The binder, an antibody Fv, covered a mostly helical surface of the hydrogenase maturation peptidase HycI from Methanobacteriales. This surface took in the C-terminal helix, part of an earlier helix, and a strand with its adjoining loop. All structures and outcomes here were predicted computationally, and none was verified by experiment.

Target sequence: MLKKKLDDFLTDCRRLLVLTVGNELRGDDGLGPYLASLLREPLTGMGHVLIDAGTVPENFTGSIRKEKPSHILIVDAVQMEAEPGTSGFIERERISEYSISTHAMPISFLVKYLEEQGDYRIALIGIQPENLEFGRGLSPRVEGAVHELASLILKALES

Starting Fv: VH: QVQLKESGPGLVAPSQSLSITCTVSGFSVRYYPVHWVRQPPGKGLEWLGVIYLNGSTTYNSALMSRVSISKDNSKSQVFLKMKSLQTDDTAMYYCARMIAEGGRGDWLFDYWGQGTSVTVSS VL: QAVVTQESALTTSPGETVTLTCRSSTGAVTDSHYANWVQEKPDHLFTGLIGGTSKRVPGVPARFSGSLIGDKAALTITGAQTEDEAIYFCALYYNRVWVFGGGTKLTVL

Modelled complex:
Amino acid sequence: MLKKKLDDFLTDCRRLLVLTVGNELRGDDGLGPYLASLLREPLTGMGHVLIDAGTVPENFTGSIRKEKPSHILIVDAVQMEAEPGTSGFIERERISEYSISTHAMPISFLVKYLEEQGDYRIALIGIQPENLEFGRGLSPRVEGAVHELASLILKALES
Amino acid sequence: QVQLKESGPGLVAPSQSLSITCTVSGFSVRYYPVHWVRQPPGKGLEWLGVIYLNGSTTYNSALMSRVSISKDNSKSQVFLKMKSLQTDDTAMYYCARMIAEGGRGDWLFDYWGQGTSVTVSS
Amino acid sequence: QAVVTQESALTTSPGETVTLTCRSSTGAVTDSHYANWVQEKPDHLFTGLIGGTSKRVPGVPARFSGSLIGDKAALTITGAQTEDEAIYFCALYYNRVWVFGGGTKLTVL
């Protein structure tokens, strides 16, 4: 399911920008920064872009525009009422239903702003967190899910 | 056909270093972790460590001062190095691929190499 | 330091159901340990069977299943075949490290 949707999303991708969101100090909310650490080198080597936006993705709209991506993939912790580590592809029209309010601007507003700024294909991948407590590292299920997602992205870009 | 094949020195003197190469085919080490595991004669398996797609590593805590794992993505090779060998390092040494599946990050060992025998003896 | 314990040997007959278990010294085995089962056949032939507690490696016969039973991980072979005679290792995940059990020698007579 996720693999198919990701492959379809990346159709005609010339330049992917992966935008990771999260607070590395709050348990599974650190999954975005962790994914960034896995993907930065291999994405850059393929001519793609990774931006680790932390908790303030709205501060990176200028950087995103400068990179001129064809596709933007946002990755964040999302409460989906699923088992921990579950990954879901969230279609553009449903992004507002799944936002976690961890920063001043909802992800849906950021997406709308980016669409006004350029001709980007935008999607969100959410991973269901288990624990968001301060001072914890990633739970084992979320860690495994991040590694699976990293592999899927890289394989999709090389096909 | 996914394949892994280990190549090592066979015989090593005590206090010397070991280098083993895992050559893979049918998949890219860019996408999958590769683990190193050993089996001493007549004993079970001992996990040595793993290298992840981004080159980060973790090791067996009892051995971490002596073990390093690296890879060369362009050559489809993963390397195990151990220093300060002793006779109880005599074992079969294996590399193994791990996959993450299921949309929930399930970790699975799937393909293993045939192993290479290392004997530490004077 | 965690210790993973398995039965040293089990005997079954063709067509029977047999269950191998995998115990953690740290407490109950959960899905977060990603229990894996690996088969060793003669001449050091290792193949993965199960990981993530119950997920079959692609191509593994359906007679192999994994589960949690009580506080342990379990590998069940439903309708054992003579070719299933092998040594079976479990592996458990503990905070970025893996620990293998001692292995169970399964004899099929």

Residues are numbered sequentially along each chain, without an antibody numbering scheme. At the outset, heavy CDR-H1 met target L154, K155 and E158, while CDR-H2 reached S37, L38, H147 and A150. CDR-H3 lay around target E148 and extended to the strand at S87. The light chain covered target P140, R141 and E143. Each mutant was compared with the template, the best design up to that point.

## Mutant 1

Heavy Y32L + heavy A100G was predicted to boost binding. In CDR-H1, the tyrosine's hydrogen bond to target K155 gave way to a glancing leucine contact with S151. In CDR-H3, glycine only grazed target E148, where alanine had rested, and heavy R104 lost its salt bridge to target E83. These losses did not explain the gain, but the pair became the template.

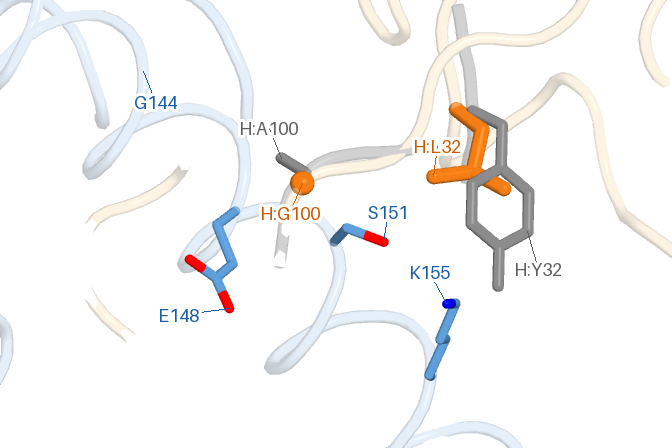
Heavy Y32L + heavy A100G near target G144, E148, S151 and K155, with old side chains gray, new ones orange and target residues blue. Here and below, any dashes link polar atoms that lie close in one sampled model; some don't hold up in repeat predictions, and the text doesn't count them.

## Mutant 2

The calculation favored heavy G100A, a reversion. The restored methyl group settled against target E148, the backbone of heavy G102 gained a hydrogen bond to that glutamate, and heavy R104 reached target T86. Alanine probably filled a small space and steadied the loop. This mutant became the template, and since it differed from the start only by heavy Y32L, the earlier gain could be assigned to the leucine.

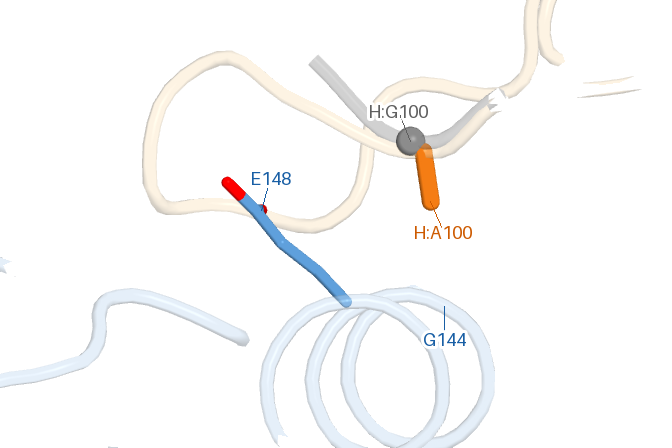
Heavy G100A beside target G144 and E148.

## Mutant 3

Heavy G102R was strongly disfavored by the calculation. The CDR-H3 glycine had bonded to target E148 through its backbone, and with arginine the Fv could no longer be placed reliably. Although the charge complemented E148, the loop may have needed glycine's compactness or backbone freedom.

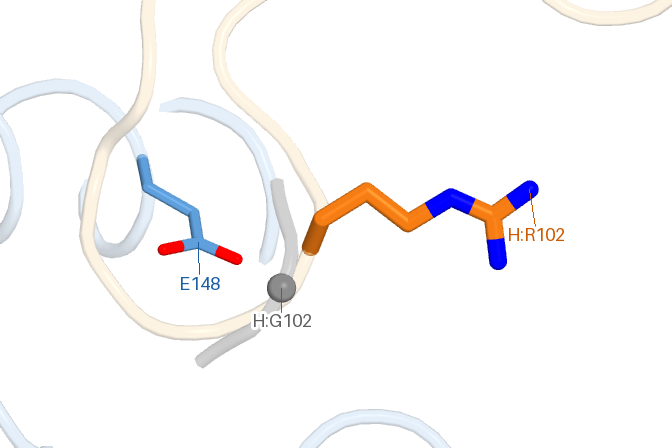
Heavy G102R with target E148.

## Mutant 4

Heavy A100S + heavy W107R was predicted to diminish binding sharply. In the template's CDR-H3, alanine had sat against target E148 and tryptophan had covered G144 and H147. The mutant's binding mode was uncertain. Losing a broad ring over the exposed helix at G144 was a plausible cause, but the serine's share could not be separated.

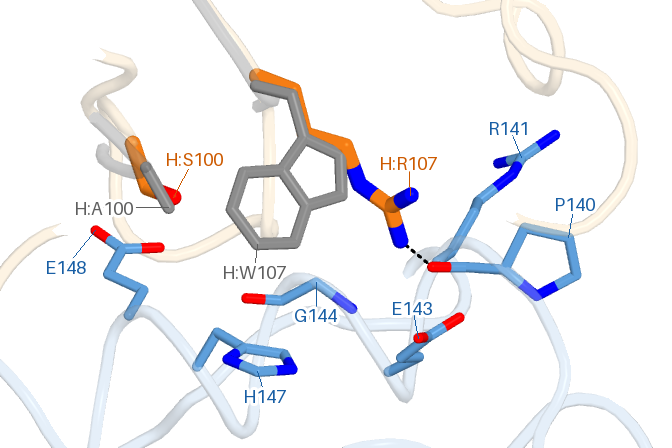
Heavy A100S + heavy W107R among target P140, R141, E143, G144, H147 and E148.

## Mutant 5

With light Y93E, predicted binding fell steeply. The CDR-L3 tyrosine had leaned on target P140 and hydrogen-bonded to E143, whereas the mutant yielded no dependable complex. Glutamate removed the ring and probably brought a repelling charge toward E143.

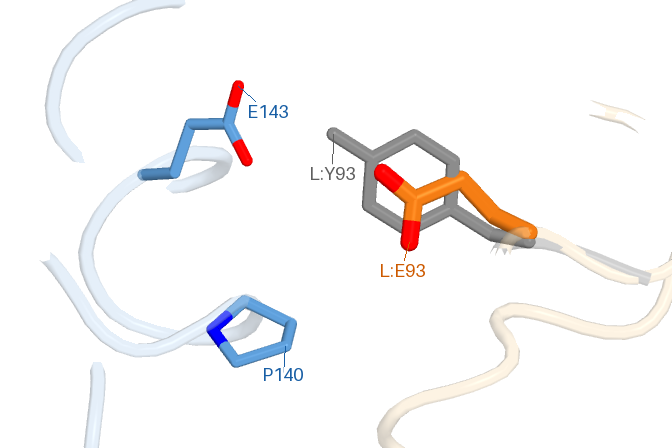
Light Y93E, overlaid on the template's pose, near target P140 and E143.

## Mutant 6

The calculation heavily disfavored heavy A100K, leaving the Fv's position unresolved. Lysine might have paired with target E148, but the alanine had already been in close contact with that residue. Alanine's advantage over both glycine and lysine suggested a space suited to a methyl group.

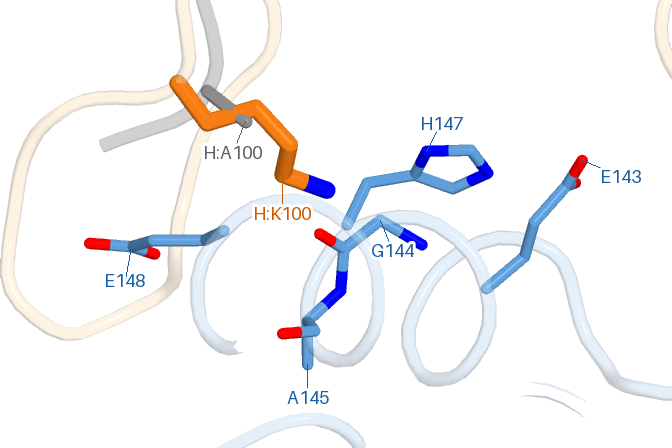
Heavy A100K, overlaid on the template's pose, near target E143, G144, A145, H147 and E148.

## Mutant 7

Heavy Y31N + heavy Y52I was predicted to diminish binding greatly. Heavy Y31 in CDR-H1 had lain against target L154 and E158, hydrogen-bonding to the latter, and heavy Y52 in CDR-H2 had rested on H147. No trustworthy arrangement emerged with the smaller side chains. Either lost ring, or both, could have been responsible.

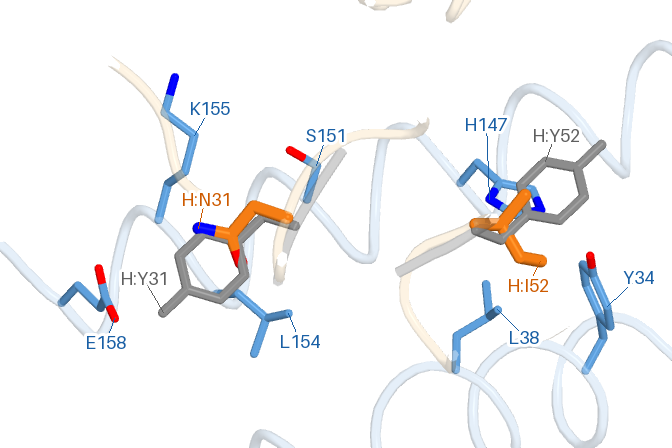
Heavy Y31N + heavy Y52I, overlaid on the template's pose, near target L38, H147, L154 and E158.

## Mutant 8

Heavy Y31R alone was also strongly disfavored by the calculation. The tyrosine's contacts with target L154 and E158 had no reliable replacement, as the complex became ill defined. Arginine could in principle pair with E158, but it was probably a poor cover for L154 and an unwelcome neighbor for K155.

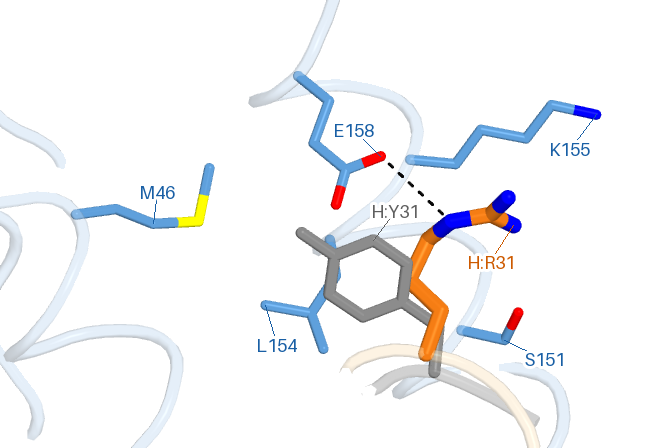
Heavy Y31R with target M46, S151, L154, K155 and E158.

## Mutant 9

A large drop in predicted binding followed heavy R104G. This CDR-H3 arginine had stretched along target E83, G85, T86 and R141 and hydrogen-bonded to the P84 backbone, while its own backbone bonded to R141 and E148. Glycine left the docking uncertain. The long side chain's contacts apparently outweighed any repulsion from target R141.

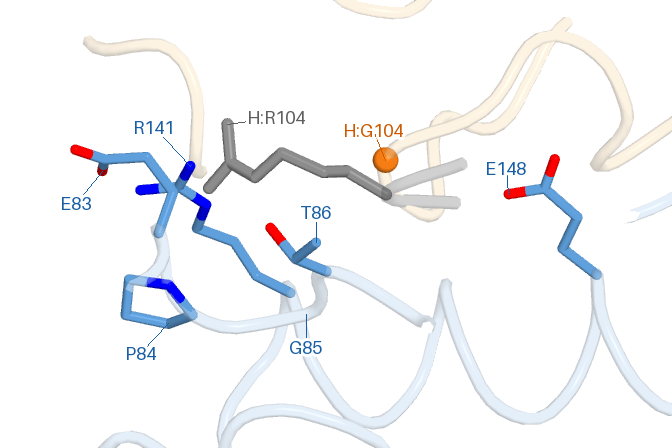
Heavy R104G with target E83, P84, G85, T86, R141 and E148.

## Mutant 10

Light S32E was predicted to diminish binding severely. The CDR-L1 glutamate kept serine's contact with target P140 but put a negative charge near E130. Farther away, heavy Y31 lost its hydrogen bond to target E158, and heavy R104 left G85 and T86. Local repulsion may therefore have shifted the whole Fv.

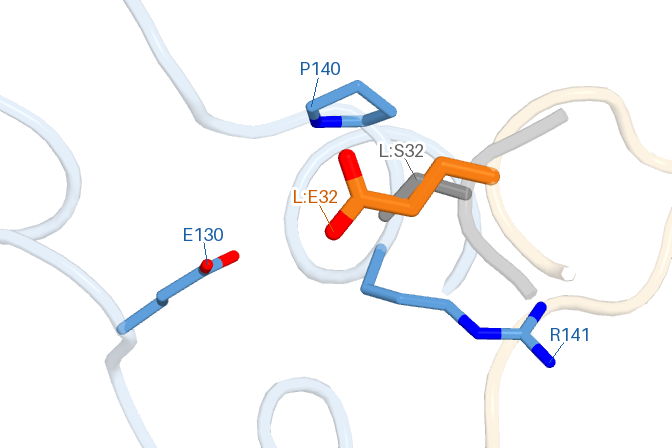
Light S32E near target E130, P140 and R141.

## Mutant 11

Heavy G103R was disfavored by a wide margin in the calculation. The CDR-H3 glycine had linked strand and helix, bonding through its backbone to the target S87 backbone and to E148. With arginine, no convincing complex was found. So close an approach probably left little room for a bulky side chain.

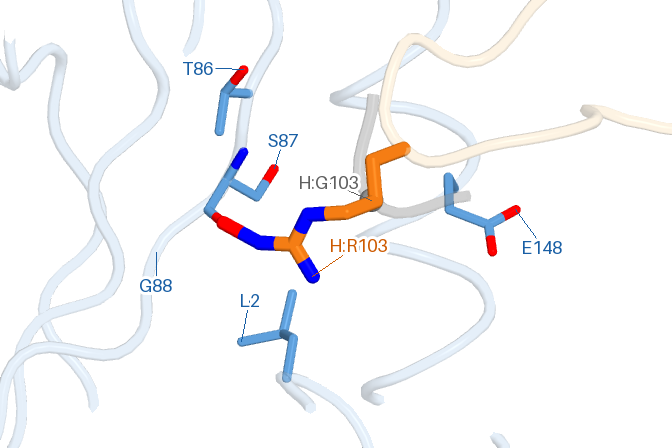
Heavy G103R near target T86, S87, G88 and E148.

## Mutant 12

For light S32L + light Y34V, predicted binding was much diminished. Both CDR-L1 positions still touched target P140, but valine lost the tyrosine's hydrogen bond to the P140 backbone and its contact with R141. Backbone bonds from heavy G102 to target E148 and heavy R104 to target R141 also disappeared. Valine may have been too short, although the leucine could also have disturbed the fit.

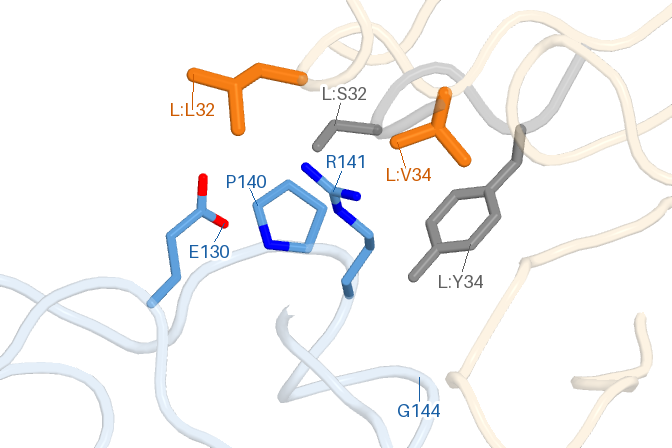
Light S32L + light Y34V near target E130, P140, R141 and G144.

## Mutant 13

Heavy P33D was favored by the calculation. The CDR-H1 proline had made no consistent target contact, and aspartate just brushed target H147. Heavy W107 gained contact with target E143, while light Y93 slipped off target P140. A polar neighbor for the histidine or a relaxed loop might have helped, but the contacts gave no clear reason. This mutant became the template.

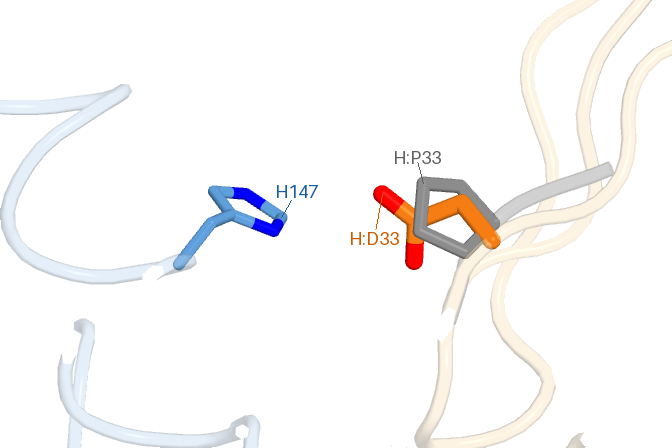
Heavy P33D beside target H147.

## Mutant 14

Heavy D106E was predicted to diminish binding. The CDR-H3 aspartate had formed a salt bridge with target R141, whereas glutamate merely skimmed E148. The backbones of heavy R104 and light D31 also lost hydrogen bonds to target R141, though light Y34 gained one to its backbone. With charge unchanged, the extra methylene probably misplaced the carboxylate.

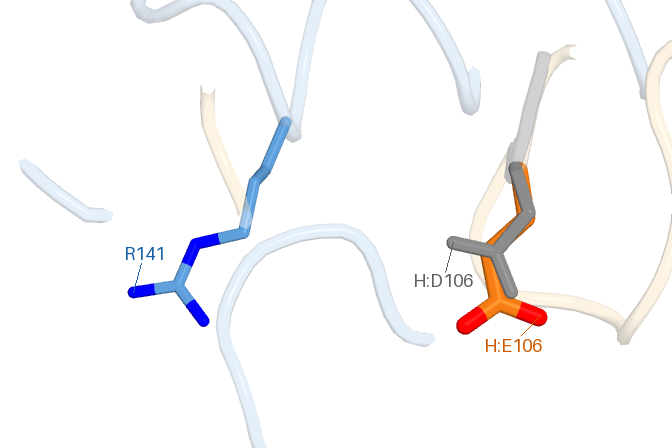
Heavy D106E with target R141.

## Mutant 15

The calculation favored heavy L32D + light Y34L. Heavy D32 replaced a marginal contact at target S151 with a salt bridge to K155. Light L34 gave up the tyrosine's hydrogen bonds to the target P140 and G144 backbones but stayed against P140 and R141, the latter a contact that valine had lacked. Target R141 gained a salt bridge with light D31 and a hydrogen bond to the light G52 backbone.

Better charge pairing plausibly explained the gain, although neither substitution was tested alone. Both were carried into the template.

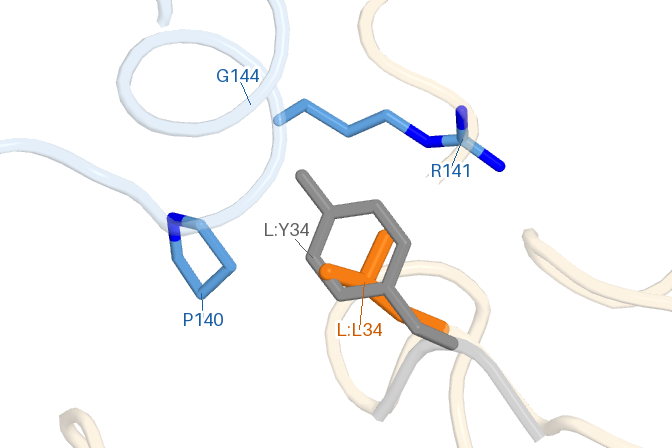
Light Y34L near target P140, R141 and G144.

## Mutant 16

Heavy Y31I + heavy D106N left predicted binding essentially unchanged. Isoleucine lost the hydrogen bond to target E158 but kept the backbone bond to S151 and lay against S151, L154 and K155. Asparagine held target R141 by a hydrogen bond in place of the salt bridge, and heavy D32 lost its bridge to target K155.

Alongside the earlier mutants, this suggested that hydrophobic cover mattered at heavy 31 and that length mattered more than charge at heavy 106, though the substitutions could have offset each other. The template was retained.

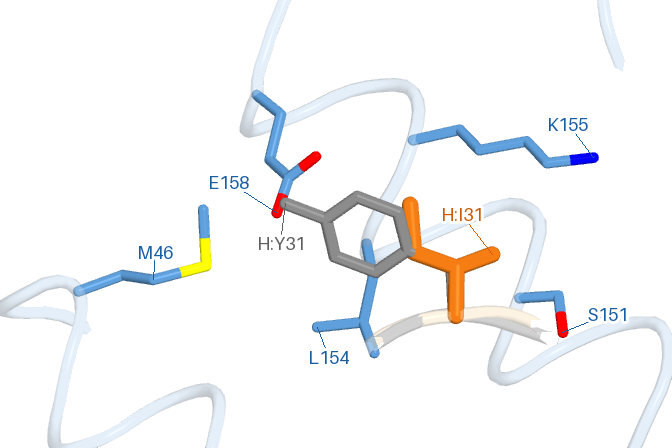
Heavy Y31I near target M46, S151, L154, K155 and E158.

## The resulting design

Mutant 15 was the best overall, differing from the start by heavy Y32D + heavy P33D + light Y34L. The calculation favored it strongly over the starting Fv and modelled its interface with confidence.

Final Fv: VH: QVQLKESGPGLVAPSQSLSITCTVSGFSVRYDDVHWVRQPPGKGLEWLGVIYLNGSTTYNSALMSRVSISKDNSKSQVFLKMKSLQTDDTAMYYCARMIAEGGRGDWLFDYWGQGTSVTVSS VL: QAVVTQESALTTSPGETVTLTCRSSTGAVTDSHLANWVQEKPDHLFTGLIGGTSKRVPGVPARFSGSLIGDKAALTITGAQTEDEAIYFCALYYNRVWVFGGGTKLTVL

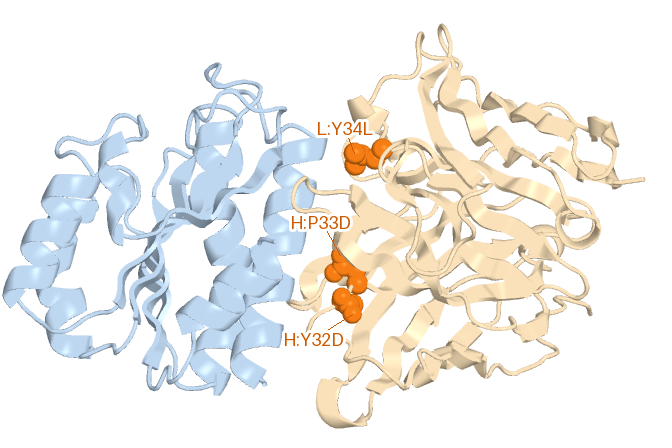
The whole final complex, with the target pale blue, the binder pale orange and side chains that differ from the start as orange spheres.

## What the predictions favored

At the center, the predictions favored a close backbone fit around target E148, with alanine at heavy 100 and glycines at heavy 102 and 103. Heavy R104 supplied a long side chain toward target E83 through T86. Aromatic rings at heavy 52 and 107 covered target H147, though each was replaced only within a pair.

The basic target residues were best served by short partners: aspartate at heavy 32 for K155, and aspartate or possibly asparagine at heavy 106 for R141. Aspartate was also favored over proline at heavy 33. Target L154 appeared to need hydrophobic cover from heavy 31. Around target P140 and E143, the favored combination was serine at light 32, leucine at light 34 and tyrosine at light 93, with the untested light R96 bridging to E143.

The changes to avoid, by these predictions, were long basic side chains at heavy 31, 100, 102 or 103, glycine at heavy 104, and glutamate at heavy 106, light 32 or light 93. A nearby opposite charge on the target was not enough to justify a substitution, and complementary charge seemed to help only where the side chain also fitted.